The target is an archaeal protein containing an ArnR1-like winged helix-turn-helix domain, and the sequence used may be only one domain of it. Its binding site is a largely helical surface formed by residues from the beginning, middle and end of the chain.

Target sequence: METRRSKLEIYLEVLKIVKGGTDKPTRIMYQANISWQPLMKILSSMVSQELIEEIDMTSGGRRRDKRTSRIYVITMKGEQVIRYFKGVKDFELKDVNIPL

Starting binder sequence: HQEEEEEEEEEVERLLQEMVRKLREEGIEPSPEIKEQIRLLLRKWFREQREEGEGDFSREEVVEAIAALFIAALRQ

Here is the predicted structure of the unmutated complex.
């Protein structure tokens, strides 16, 4: 029986990966085991909520490469989210399913 | 002991209403199921604060953190 990660679990996993120092979206994609389009939606929504910060690396470069031009780092707000859910992860995340 | 539990449940309900308000400001009307999930998370948080003694105390920070995650996940 396959157990799918809930949307909330996936968001929290991505947030934890970024906290761990993985800042390149292609690396985040690999570690979270999700596809590119869902990942970019997750990253964009977490930037919008100030859980992570998007840093444009092209400001200092001579050549633009959309795949490697942006990195992501955690904010203080994002660290607070991880701290709160640290005590809940094994029990409550399976019961917190956000249907969209 | 019972008085403390009643005060905790009143605070859970207060924080839930604050959470619902934040979601509504973003255009999200939480379902009864989502509200119950938030209650469970808040109760779990209160239990862990008692068991660990002191921890991250700011209740407003907890509400803001939970709201940010739910808003991020729900606004797609």
């Amino acid at each position: 029986m396959e157990t799918r990660r809930s949307k909330l679990e996936i968001y929290l996993e991505v947030l934890k990966i970024v906290k761990g120092g993985t800042d390149k979206p292609t690396r985040i994609m690999y570690q979270a085991n999700i596809s590119w389009q869902p990942l970019m939606k997750i990253l964009s929504s977490m930037v919008s909520q100030e859980l992570i910060e998007e840093i444009d690396m092209t400001s200092g470069g001579r050549r633009r490469d959309k795949r490697t031009s942006r990195i992501y780092v955690i904010t203080m707000k994002g660290e607070q989210v991880i701290r709160y859910f640290k005590g809940v992860k094994d029990f409550e995340l399976k019961d917190v399913n956000i249907p969209l | 002991h019972q008085e403390e539990e009643e005060e905790e449940e009143e605070e859970v309900e207060r924080l839930l209403q604050e959470m619902v308000r934040k979601l509504r400001e973003e255009g999200i009307e939480p379902s009864p199921e989502i509200k119950e999930q938030i209650r469970l998370l808040l109760r779990k948080w209160f239990r862990e604060q008692r068991e660990e003694g002191e921890g991250d105390f700011s209740r407003e920070e907890v509400v803001e953190a939970i709201a940010a995650l739910f808003i991020a996940a729900l606004r797609q």

The 76-residue minibinder lay against this site with its second and third helices, covering nonpolar target residues such as Leu8, Val81 and Phe85, the rings of Tyr11 and Tyr84, and polar groups such as Gln49 and Lys77. Every structure and every effect on binding described here was computed, and none was measured. Each design added one mutation to the running best, which at the outset was the starting binder.

The first design had leucine in place of Ala72, a third-helix residue that touched the target's Tyr11, Ser45 and Gln49 and hydrogen-bonded to Ser45 through its backbone. It ranked worse, and its position on the target could not be modelled reliably. With the backbone so close to the target, there was probably little room for more than a methyl group.

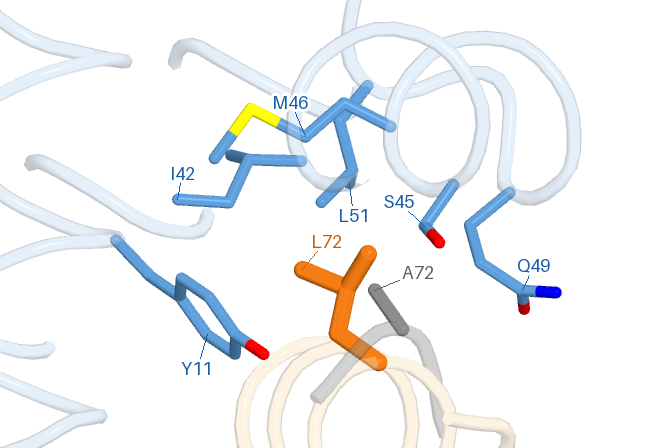
Leucine (orange) in place of Ala72 (gray), with target residues in blue, including Tyr11, Ser45, Met46 and Gln49. The close-ups each come from a single predicted structure, whose polar contacts are dashed; the text follows the consensus of the predictions, so the two can differ.

Near the end of the same helix, methionine went in place of Leu74, which rested against the target's Ile98. The mutation was predicted to be tolerated. Methionine kept no consistent contact with the target, which suggests that the Ile98 contact contributed little.

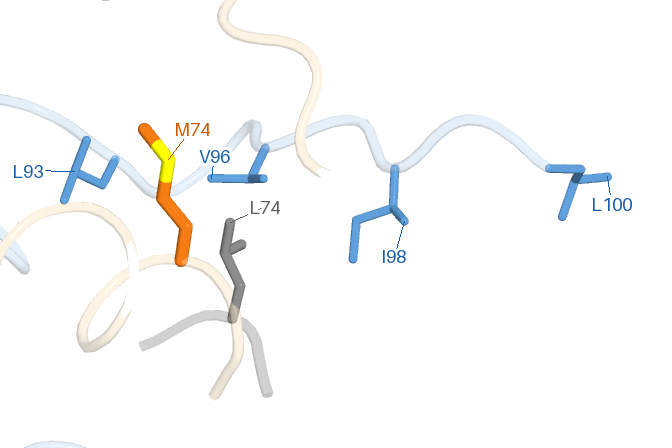
Methionine in place of Leu74, shown with the target's Val96, Ile98 and Leu100.

Next came arginine in place of Ala73, which lay against the target's Tyr11 and made a backbone hydrogen bond to Lys7. Predicted affinity was far lower, and no dependable binding arrangement emerged. A long side chain likely could not fit where the helix approached so closely, and a positive charge beside Lys7 may have added to the cost.

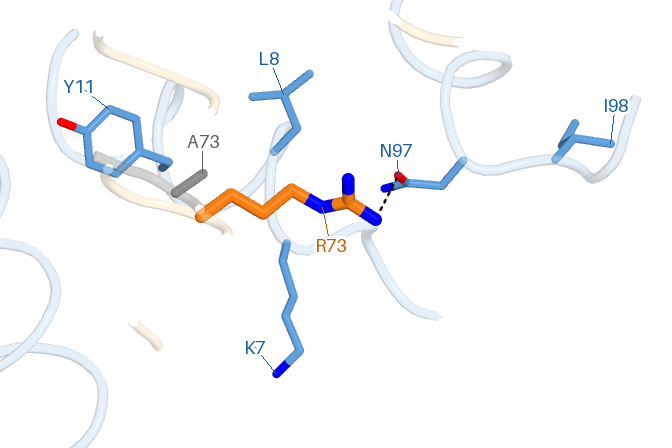
Arginine in place of Ala73, near the target's Lys7, Leu8 and Tyr11.

Threonine in place of Ala68 altered a third-helix residue that touched the target's Leu51. This design ranked about level with the running best. Threonine kept that contact and also reached Lys77, so the spot apparently had room for a slightly larger residue without rewarding it.

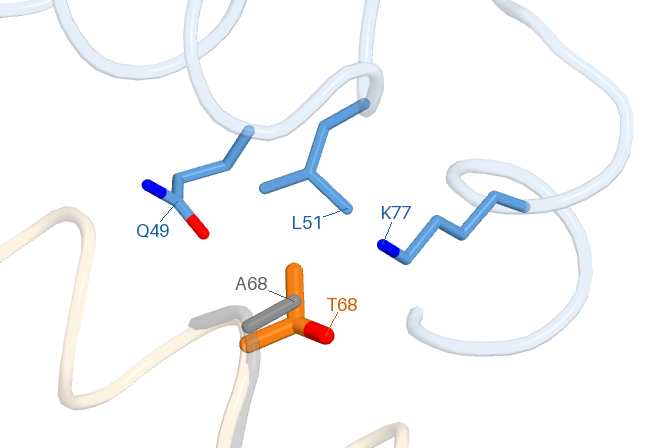
Threonine in place of Ala68, alongside the target's Gln49, Leu51 and Lys77.

In the second helix, leucine was put in place of Gln37, whose side chain met the target's Val96. The mutation was predicted to be strongly advantageous, and the design became the running best. Leucine still touched Val96, and its hydrocarbon side chain probably suited that nonpolar neighbour better than an amide did. Elsewhere, the binder's Lys44 gained a hydrogen bond to the backbone of target Arg83, Phe57 reached target Gln80, and Ala72 reached target Met46, while Ala65 left target Val81. Some of the benefit may therefore have come from a shift in how the whole binder sat.

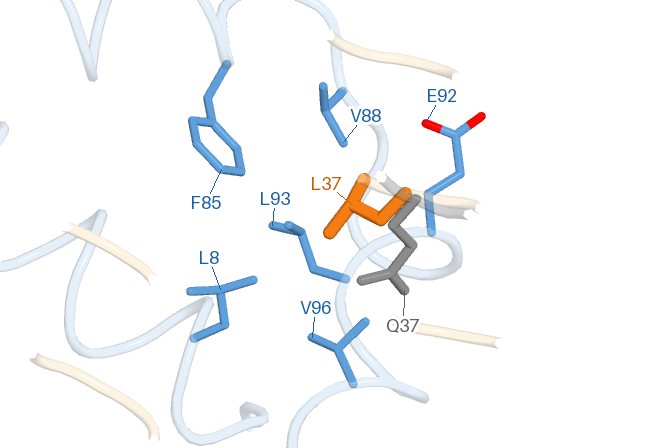
Leucine in place of Gln37, with the old binder laid onto the new pose, near the target's Phe85, Leu93 and Val96.

With Leu37 carried forward, the next design had tyrosine in place of Ala73, the residue that touched target Tyr11 and bonded through its backbone to Lys7. It ranked far worse. The ring contacted the target's Lys7, Leu8 and Tyr11 and hydrogen-bonded to the backbone of Val96, but the bond to Lys7 was gone. The binder also lost the contacts of Leu69 with target Leu12 and of Phe70 with target Leu8, as well as a backbone bond from Ala72 to target Tyr11. As with arginine, bulk here seems to have kept the helix from seating closely.

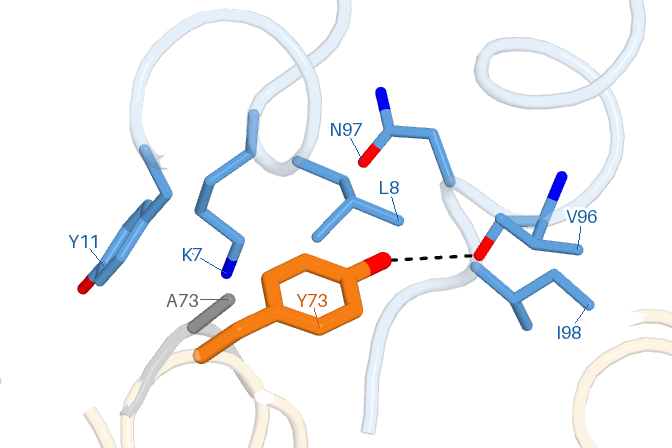
Tyrosine in place of Ala73, among the target's Lys7, Leu8, Tyr11 and Val96.

Isoleucine in place of Leu37 changed only the shape of the side chain facing the target's Val96. Predicted affinity was lower. The Val96 contact remained, but the hydrogen bond from the binder's Lys44 to target Arg83 disappeared. Being nonpolar was evidently not enough, and branching next to the backbone may have fitted this helical position less well.

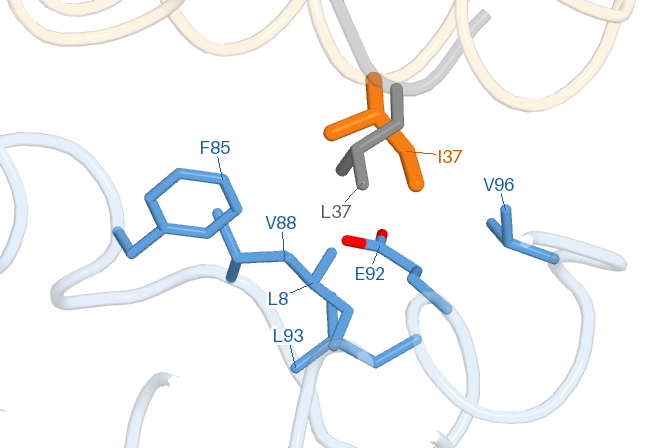
Isoleucine in place of Leu37, near the target's Phe85, Leu93 and Val96.

Another design carried valine in place of Ile66, a third-helix residue lying against the target's Tyr84. Its ranking was essentially unchanged. Valine still reached the ring, so isoleucine's extra carbon appeared dispensable.

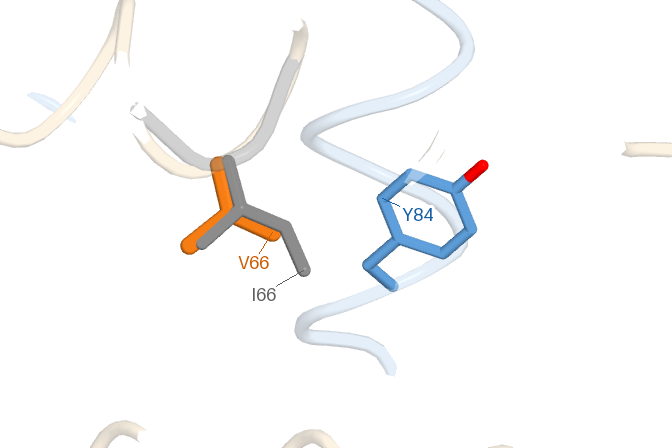
Valine in place of Ile66, beside the target's Tyr84.

Tryptophan was then tried in place of Glu64, which formed a salt bridge from the third helix to the target's Lys77. This was predicted to be highly damaging. The indole lay against Lys77 but could not pair with its charge. The binder's Lys44 lost its bond to target Arg83, and Leu69 and Ala72 lost touch with target Leu12 and Met46, respectively. The missing charge, the added bulk or both could have been responsible.

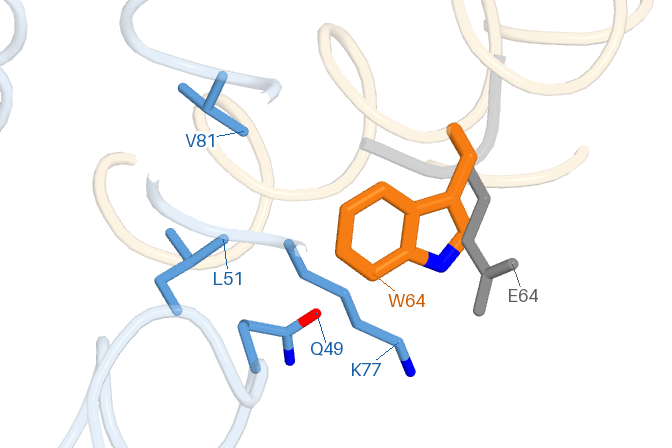
Tryptophan in place of Glu64, with the target's Leu51, Lys77 and Val81.

Histidine in place of Ala72 changed a residue that, in the running best, nestled among the target's Tyr11, Ser45, Met46 and Gln49, with a backbone hydrogen bond to Tyr11. The design ranked far worse, and its placement on the target was uncertain. Together with the leucine result, this pointed to a space too tight for larger side chains, whether polar or nonpolar.

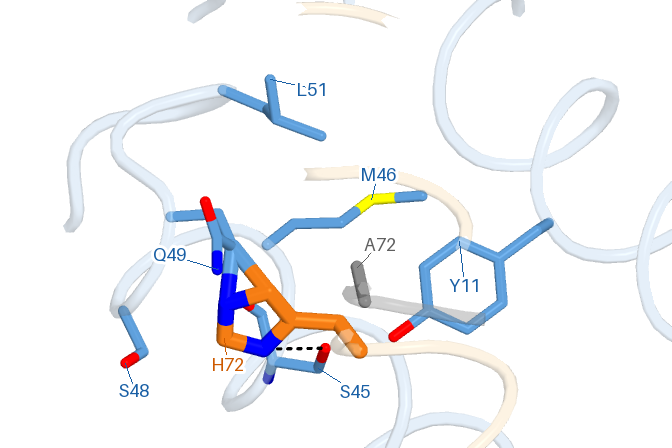
Histidine in place of Ala72, near the target's Tyr11, Ser45, Met46 and Gln49.

Tyrosine in place of Phe70 added a hydroxyl to a third-helix ring that touched the target's Leu8 and Phe85. Predicted affinity was much lower. The ring kept its contact with Leu8 but lost Phe85. A hydroxyl is costly to bury without a hydrogen-bonding partner, and it may have displaced the ring from this oily patch.

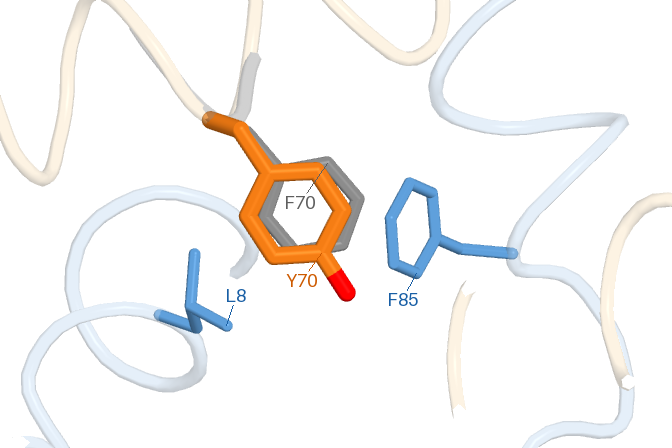
Tyrosine in place of Phe70, next to the target's Leu8 and Phe85.

A further design had arginine in place of Leu37, the neighbour of target Val96. It ranked worse than the running best. Arginine contacted the target's Glu92 instead and hydrogen-bonded to its backbone. Meanwhile the binder's Lys44, Leu69 and Phe70 lost their interactions with target Arg83, Leu12 and Phe85, respectively. The new polar bond apparently did not make up for the nonpolar packing given away.

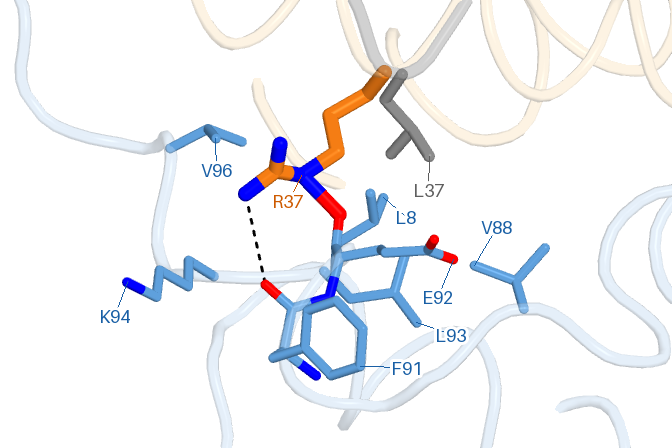
Arginine in place of Leu37, shown with the target's Glu92, Leu93 and Val96.

In the third helix, threonine went in place of Ile71, which leaned on the target's Gln49. The mutation was predicted to be damaging. Threonine still touched Gln49, and the binder's Ala73 gained a contact with target Leu8, but Lys44 lost its bond to target Arg83 and Ala72 parted from target Met46. The smaller, more polar side chain perhaps supported the helix less well, though the contacts gave no clear explanation.

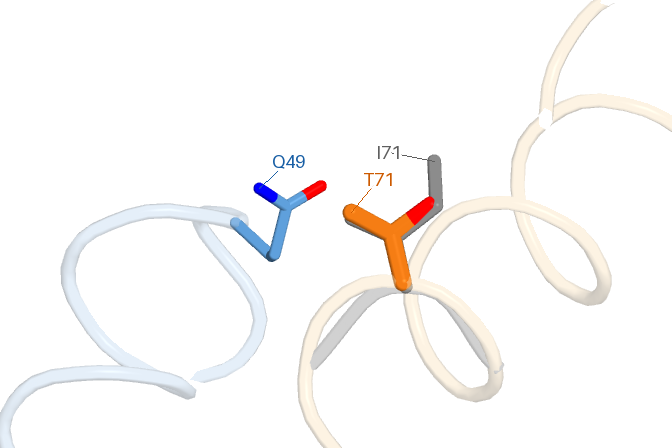
Threonine in place of Ile71, beside the target's Gln49.

Tyrosine in place of Leu37 put an aromatic ring where leucine had met the target's Val96. Predicted affinity was lower. The ring spread across the target's Leu8, Phe85, Glu92, Leu93 and Val96, and the binder's Ala65 regained target Val81. However, Phe70 lost target Phe85, Ala72 lost target Met46, and the bond between Lys44 and target Arg83 broke. The larger residue seems to have made its contacts at the expense of the binder's fit elsewhere.

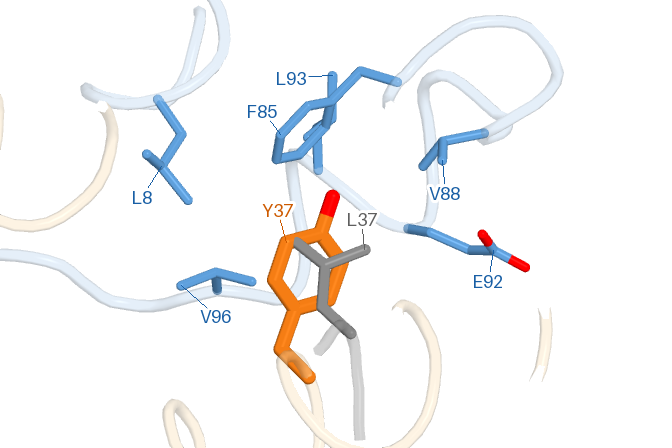
Tyrosine in place of Leu37, among the target's Leu8, Phe85, Glu92, Leu93 and Val96.

Leucine in place of Val62 enlarged a third-helix residue that touched the target's Tyr84. The mutation was predicted to be tolerated, with no clear gain. Leucine met the same ring, suggesting that either aliphatic side chain could serve here.

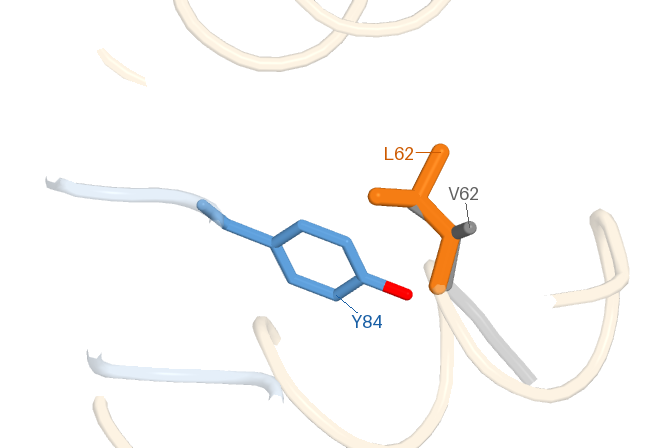
Leucine in place of Val62, next to the target's Tyr84.

Phenylalanine was put in place of Leu41, which reached from the second helix to the target's Phe85. This design ranked far worse. The ring touched Phe85, Val88 and Phe91 on the target, while the binder lost the bond from Lys44 to target Arg83 and the contact of Ala72 with target Met46. Leucine probably filled the available space already, so that a rigid ring shifted the binder.

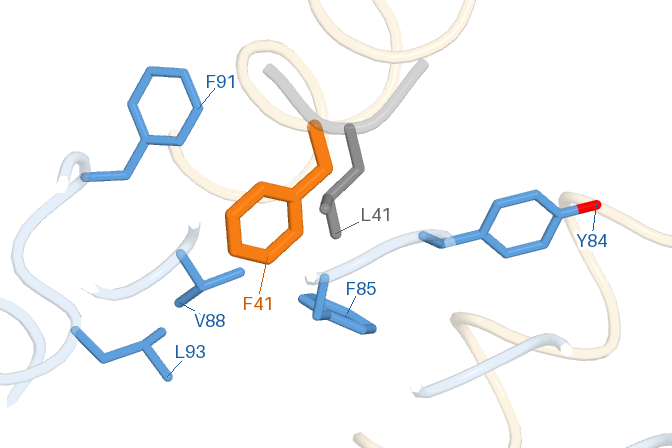
Phenylalanine in place of Leu41, near the target's Phe85, Val88 and Phe91.

In the middle of the third helix's binding face, phenylalanine went in place of Leu69, which sat among the target's Leu8, Leu12, Val81 and Phe85. Predicted affinity was higher, and this design became the running best. The ring kept all of those contacts and extended to the target's Tyr11 and Leu51. The binder's Ala68 gave up Leu51, and Ala72 lost both its contact and its backbone bond with Tyr11. The hydrophobic pocket likely had space that leucine left empty, and filling it appears to have outweighed those losses.

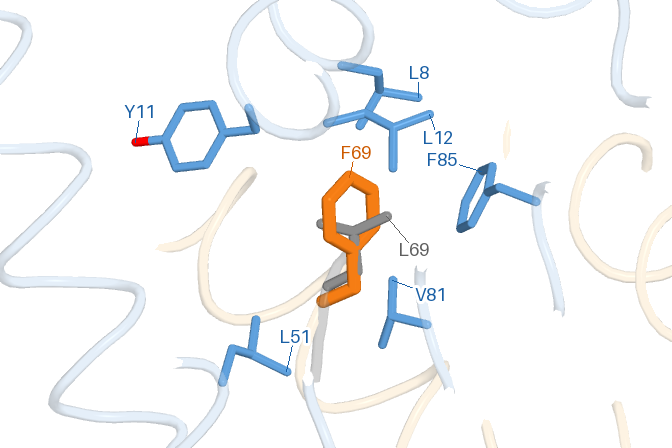
Phenylalanine in place of Leu69, surrounded by the target's Leu8, Tyr11, Leu12, Leu51, Val81 and Phe85.

On the binder carrying Leu37 and Phe69, valine was tried in place of Trp45, a second-helix residue lying against the target's Tyr84. The design ranked about the same, and the mutation was not kept. Valine maintained the contact, so the full bulk of the indole did not seem necessary.

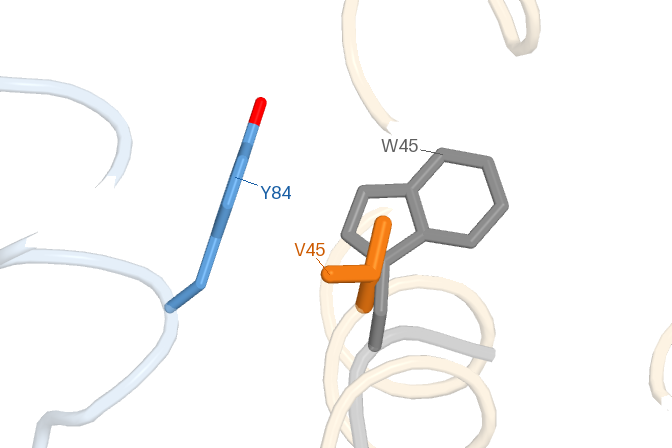
Valine in place of Trp45, beside the target's Tyr84.

The best design overall had leucine in place of Gln37 and phenylalanine in place of Leu69. It ranked far better than the starting binder, and its interface was predicted with confidence. In its final model, the binder's Glu33 and Ile34 touched target Val96, while Leu37 had no steady target contact, so leucine's benefit may have been partly indirect.

Final binder sequence: HQEEEEEEEEEVERLLQEMVRKLREEGIEPSPEIKELIRLLLRKWFREQREEGEGDFSREEVVEAIAAFFIAALRQ

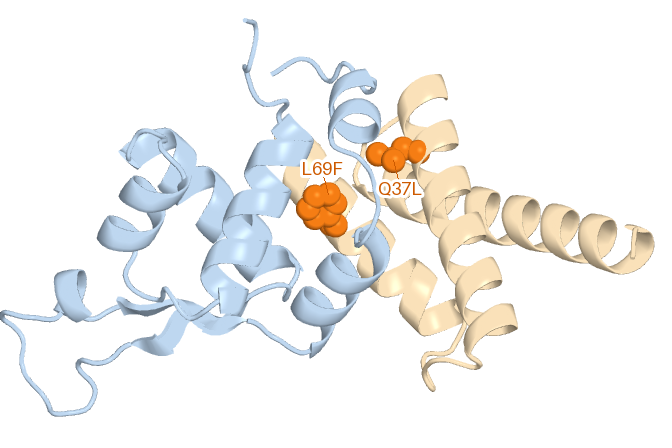
The final complex, with the target in pale blue, the binder in pale orange and the side chains that differ from the start as orange spheres.

Taken together, the predictions favored a binder anchored in the hydrophobic surface around the target's Leu8, Leu12, Val81 and Phe85. They preferred phenylalanine at binder position 69 to fill the pocket, phenylalanine over tyrosine at 70, and leucine over phenylalanine at 41. At 37, leucine ranked above glutamine, isoleucine, arginine and tyrosine, suggesting that size and shape mattered along with nonpolar character. Alanine was favored at 72 and 73, where the binder's backbone hydrogen-bonded to the target, as were isoleucine at 71 against target Gln49 and glutamate at 64 opposite target Lys77. Positions 45, 62 and 66, around target Tyr84, accepted the other nonpolar residues tried, and 68 and 74 also allowed modest changes. The changes to avoid, by these predictions, were bulk at the closely seated end of the third helix, polar groups in the hydrophobic patch, a large neutral ring in place of the salt bridge, and large side chains that gained contacts of their own while disturbing the rest of the interface.